Design review of a minibinder against SigL

The target was the ECF RNA polymerase sigma factor SigL from Botrimarina mediterranea, possibly a single domain of it.

Target sequence: MTLDPNESAESEADRQDRFVRLLSKHSSALYGYVLALTANRHDADDVFQETNVVLLRKWEQFEFGTDFLAWSCAIARYKTLSHLSRSRRQHALDPQLIEALSEKALDAARSADQRRDALLECIGKLGASQSRIVQSRYYHQYSVKEIAENLGMSSARVYRSLASIHRSLHECVQRNLGGVGG

Starting binder sequence: MSEERRRRLREELERALETFDEEDLREFLQRYAEDDDFSEEALAYLQIMYQLREIFGRRGRRR

Modelled complex:
Amino acid sequence: MTLDPNESAESEADRQDRFVRLLSKHSSALYGYVLALTANRHDADDVFQETNVVLLRKWEQFEFGTDFLAWSCAIARYKTLSHLSRSRRQHALDPQLIEALSEKALDAARSADQRRDALLECIGKLGASQSRIVQSRYYHQYSVKEIAENLGMSSARVYRSLASIHRSLHECVQRNLGGVGG
Amino acid sequence: MSEERRRRLREELERALETFDEEDLREFLQRYAEDDDFSEEALAYLQIMYQLREIFGRRGRRR
């Protein structure tokens, strides 16, 4: 009687499914990485789409059990540099700065889930008027002018309120993330 | 000198946050990317702005 040593061996279809689930799991962090390097949502959307195409073509090159986020972010960095070299956008980051920022962007991507959880908690601490402004800006996607009209505020006051809210959320998130290492 | 520079950079970041414009944050990052403290802080704000859109936009888009 021989042992059945390969009962756990995956078929190609099973490995592809496992890869797709892994890509889905890290998708938000990968997008955040791309956004950090492009600093522009329009470019980030394009680079992210291009990156996903490459990842799905190169899925067999990924060794399961190793660092998926590092591997996928390395591909995203090359796609970002390629995208920017073809772009005529004046405001795109310098390719040399992209390389310099890449380690910080990867570190941020690694903490993306923890940051999201902290941010949700910190949003829950906002006062009612602050919560209305945040929902107007992000859920309804109103412009500052529309928020001002809907809430009976000046545009200048809405700008100052948003800046104050972002500062409060940033400080709250940093306390939650850095509270142990301090 | 160093404290003066840090204060000025913080004021510029706060101004960029007042407009709530990713383009202004990108311009800030490009100018100060070599300063680890401020590039890290600017990245943190960018990530928070993205995750606010994700949190609220996911609910909006799914409905």

All structures and binding effects described here were computed, and none was measured.

1. The replacement E54D, in the binder's third helix, improved predicted binding. Glu54 had formed a hydrogen bond to target Ser28 and a salt bridge with target Arg116, and the shorter Asp kept only the salt bridge. The local contacts therefore did not explain the gain, although binder Arg26 acquired hydrogen bonds to the target backbone at Thr38 and Ala39. This mutant became the running best.

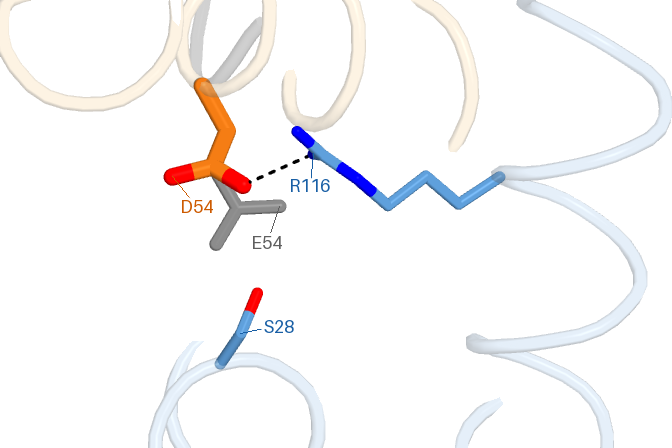
E54D beside target Ser28 and Arg116, with the old side chain in gray, the new one in orange and target residues in blue. Throughout, dashed lines are the polar contacts of just the one model drawn; the text goes by what most predictions agree on, which may be fewer bonds.

2. With E18G in the first helix, the modelled interface deteriorated. Glu18 had only grazed target Tyr159 and Ala163, and Gly was equally peripheral. Elsewhere, binder Glu22 lost its salt bridge with target Arg41. Glycine may have loosened the helix, and Glu18 was retained.

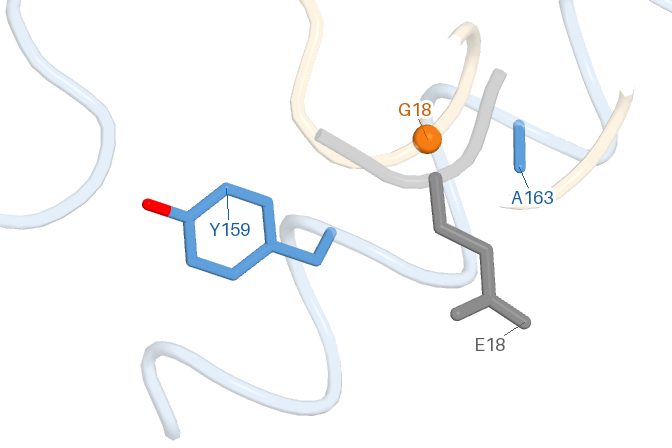
E18G near target Tyr159 and Ala163.

3. L17Y/R26Y/I48M, one replacement in each helix, was predicted to weaken binding. Tyr17 reached target His166, where Leu had made no steady contact. Tyr26 traded the arginine's hydrogen bonds to the target backbone at Thr38 and Ala39 for one at Ala36. Met48 kept the isoleucine's packing against target Leu119 and His170 and added His166 and Leu169. The loss could not be assigned to any single replacement, and none was kept.

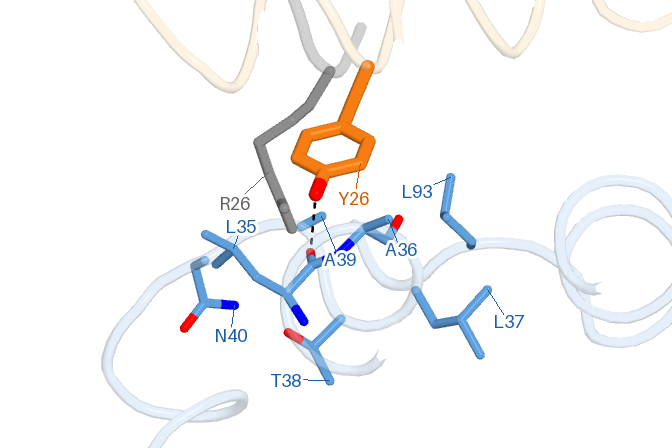
R26Y with target residues Leu35 to Asn40 and Leu93.

4. F20S, in the loop after the first helix, was predicted to stabilize the complex. Phe20 had rested against target Leu162 and His166, whereas Ser merely brushed that surface. Binder Ile48 gained packing against target Leu169, and a like-charge approach between binder Arg53 and target Arg137 disappeared. Removing the ring may have let the third helix seat better. The mutant took over as the running best.

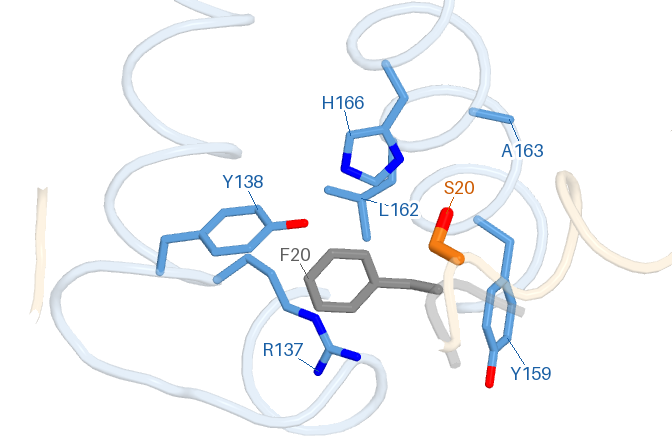
F20S among target Arg137, Tyr159, Leu162, Ala163 and His166.

5. The mutant E34Y/M49Y/R62K ranked far lower in predicted binding. Loop position 34 stayed at the fringe of the interface, and position 62, near the C-terminus, had no steady contact as either Arg or Lys. In the third helix, Met49 had lain against target His166, while Tyr49 met target Leu35 and Tyr138 instead. The binder shifted, and its Arg26 lost contact with target Leu35 and Ala39. The bulkier Tyr49 was a plausible but unisolated cause, and all three replacements were dropped.

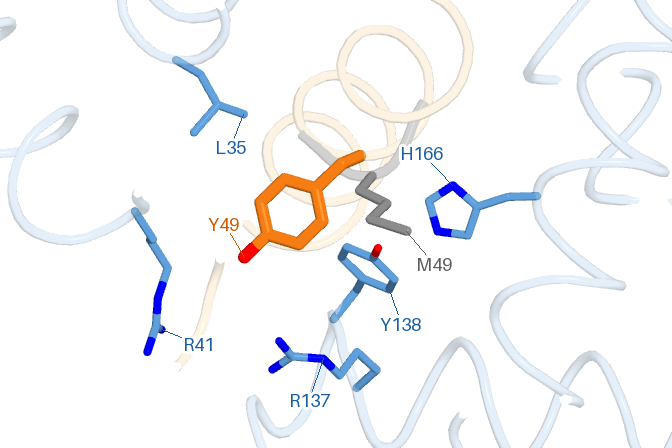
M49Y with target Leu35, Tyr138 and His166.

6. L52F, in the third helix, sharply reduced predicted binding. Leu52 had occupied a hydrophobic site formed by target Leu119, Ile123, Tyr138 and Leu169. With Phe, the binder could no longer be placed reliably on the target, suggesting that the site had no room for a rigid aromatic ring. Leu52 stayed.

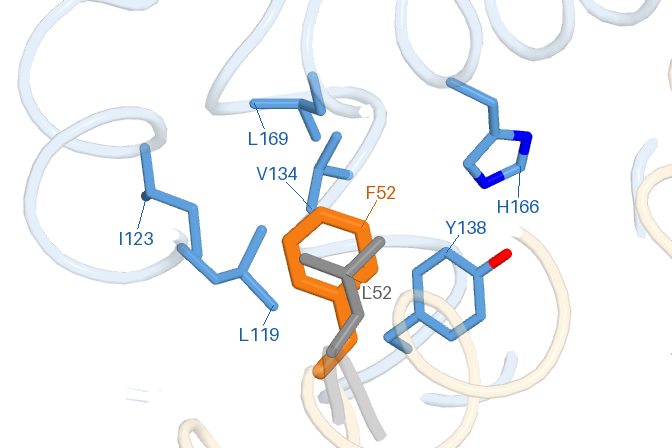
L52F amid target Leu119, Ile123, Tyr138 and Leu169.

7. S39T, early in the third helix, was predicted to destabilize the complex. Ser39 had packed against target Lys104, but Thr made only glancing contact with it and with Leu101. The hydrogen bond from the backbone of binder Ala33 to Lys104 also vanished. The extra methyl group may have disturbed a close fit, and the running best kept Ser.

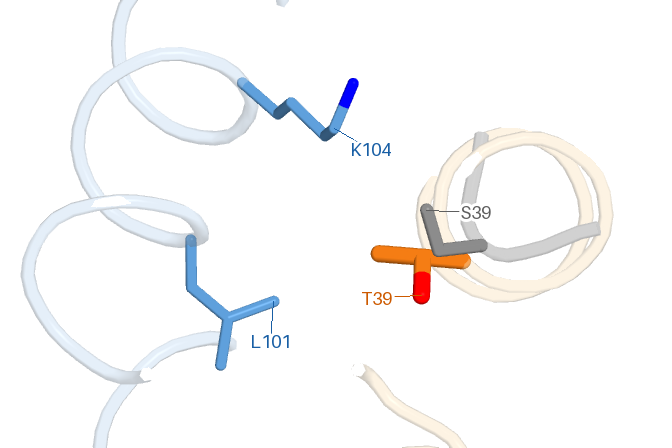
S39T next to target Leu101 and Lys104.

8. The modelled interface improved with A33V/A44S/D54E. In the loop before the third helix, Ala33 had touched target Leu101 and hydrogen-bonded through its backbone to Lys104; Val covered a wider, largely nonpolar patch of Leu97, Ala100, Leu101 and Lys104. Within the helix, Ser44 formed a hydrogen bond to target His170, which Ala had scarcely reached. Glu54, the starting residue, recovered its hydrogen bond to target Ser28 and kept the Arg116 salt bridge. Binder Ser39 also gained a hydrogen bond to Lys104. The three replacements went forward together as the running best, with their separate contributions unresolved.

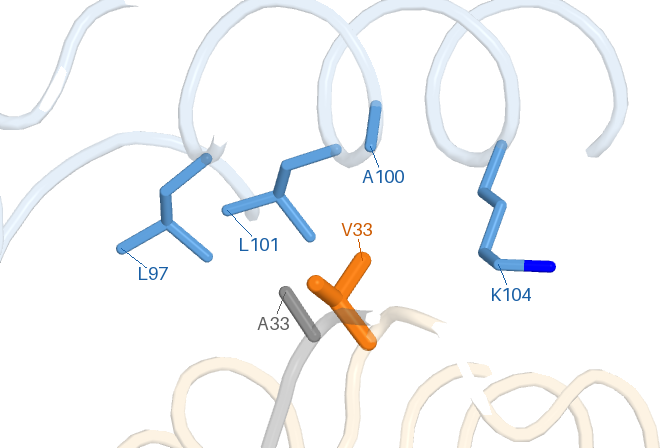
A33V against target Leu97, Ala100, Leu101 and Lys104.

9. Predicted binding was greatly reduced by S39A. Ala still packed against target Lys104 but lacked the hydroxyl that had hydrogen-bonded to it, and binder Glu40 lost its salt bridge to the same lysine. Together with the Thr result, this suggested that the position needed both a hydroxyl and a small size. Ser39 was again retained.

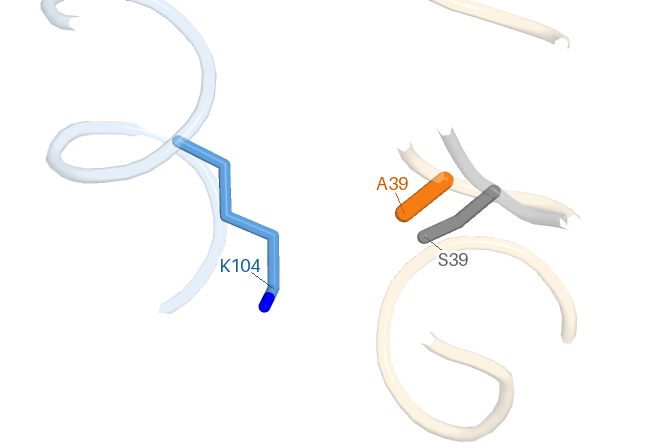
S39A beside target Lys104.

10. E22K, a charge reversal in the second helix, was predicted to weaken binding severely. Glu22 had been only loosely in touch with target Leu35 and Arg41. Lys formed a salt bridge with target Asp43, but the binder moved, and its Leu17 and Ser20 lost their packing on target Ala163 and Tyr159. Attraction to Asp43 or repulsion from Arg41 may have driven the shift. The replacement was discarded.

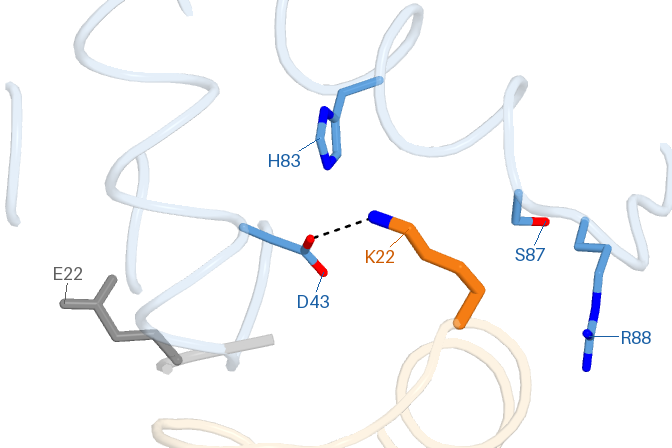
E22K with target Asp43, His83, Ser87 and Arg88, the old binder being overlaid on the new pose.

11. R26A/L46M/Y50I left predicted binding essentially unchanged. In the second helix, Ala26 still packed on target Leu35 and Ala39 but gave up the arginine's hydrogen bonds to the target backbone. In the third, Met46 reached target Leu35 and Ala36, where Leu had made no lasting contact. Ile50 lay against target Ser28 and Tyr31, without the tyrosine's hydrogen bonds to Ser28 or its packing on Gly32 and Leu35. Gains and losses may have cancelled, and the running best stood.

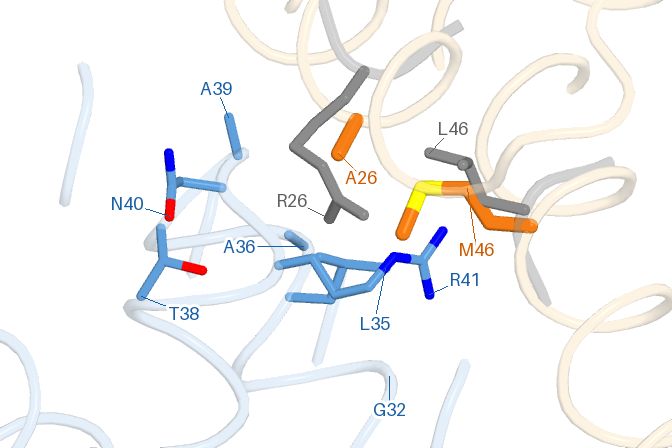
R26A and L46M near target Leu35, Ala36, Thr38 and Ala39.

12. The modelled interface deteriorated markedly with I48F in the third helix. Ile48 had fitted among target Leu119, Leu169, His170 and Val173. Phe exchanged the Val173 contact for His166, and the binder was displaced, again losing the packing of its Leu17 and Ser20. As at position 52, the ring was probably too bulky, so Ile48 remained.

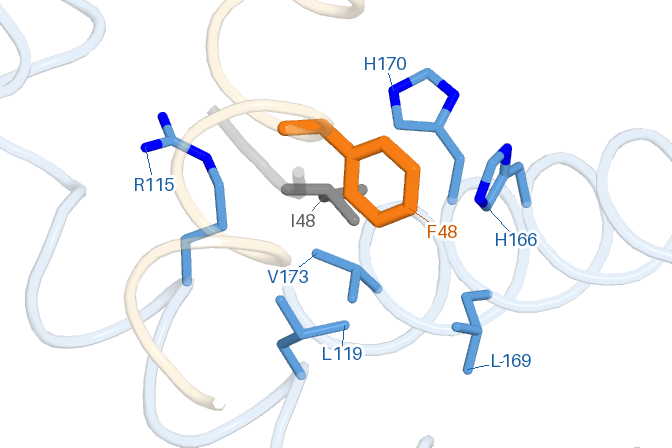
I48F among target Leu119, His166, Leu169, His170 and Val173.

13. With D21E, in the loop after the first helix, predicted binding stayed about the same. Asp21 had no steady partner, while the longer Glu formed a salt bridge with target Arg137. Binder Ser20 lost its packing on target Tyr159, perhaps offsetting the new ion pair. The replacement was not adopted.

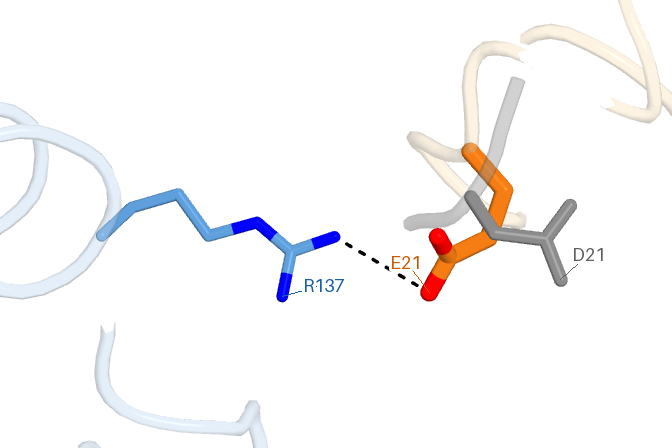
D21E and target Arg137.

14. Q30R, in the second helix, was predicted neither to strengthen nor to weaken binding appreciably. Gln and Arg both just skimmed the target around Thr38 and Leu101, consistent with a tolerant edge position. Gln30 was left in place.

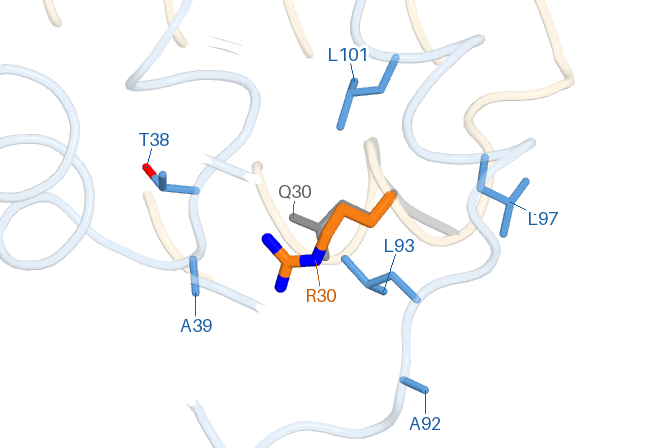
Q30R near target Thr38, Ala39, Leu93 and Leu101.

15. Q47L, in the third helix, ranked about level with the running best in predicted binding. Leu preserved the glutamine's packing against target Gly32 and Arg115 but could not hydrogen-bond to the Gly32 backbone. Filling the space apparently mattered more than that bond. The replacement was not carried forward.

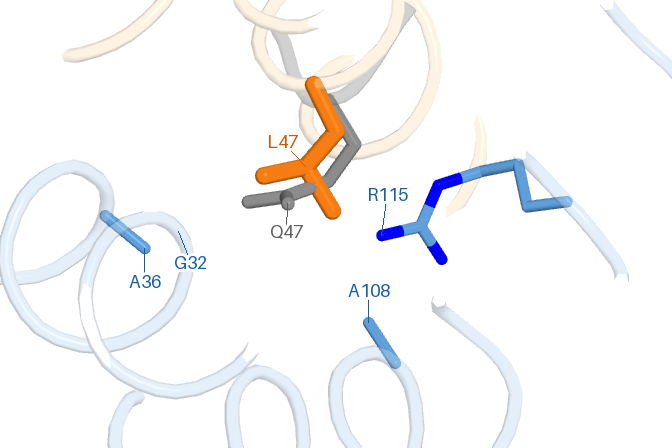
Q47L with target Gly32 and Arg115.

The best design overall was mutant 8, which differed from the start by F20S/A33V/A44S, position 54 having returned to Glu. Its predicted binding ranked far higher than that of the starting binder, and its interface was modelled with confidence.

Final binder sequence: MSEERRRRLREELERALETSDEEDLREFLQRYVEDDDFSEEALSYLQIMYQLREIFGRRGRRR

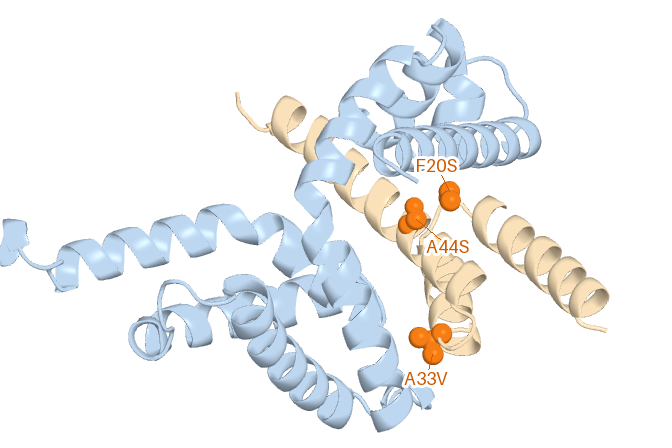
The final complex, with the target in pale blue, the binder in pale orange and side chains differing from the start as orange spheres.

The predictions favored a binder whose third helix carried most of the interface. Binder Ile48 and Leu52 supplied closely fitting aliphatic side chains to the surface around target Leu119 and Leu169. Binder Ile55 and Phe56, never varied, extended that packing toward target Leu120, Ile123 and Tyr139. Target Lys104 was best served by a small hydroxyl side chain at binder position 39, accompanied by acidic Asp36 and Glu40. Either acid at position 54 paired with target Arg116.

Around this core, the models preferred Ser to Phe at binder position 20 and favored Val33 and Ser44 as introduced together with Glu54. Positions 21, 30 and 47 tolerated the replacements tried. The changes to avoid, by these predictions, were Phe at 48 or 52, Ala or Thr at 39, Lys at 22 and Gly at 18. New contacts did not compensate in mutants where the binder shifted from its pose.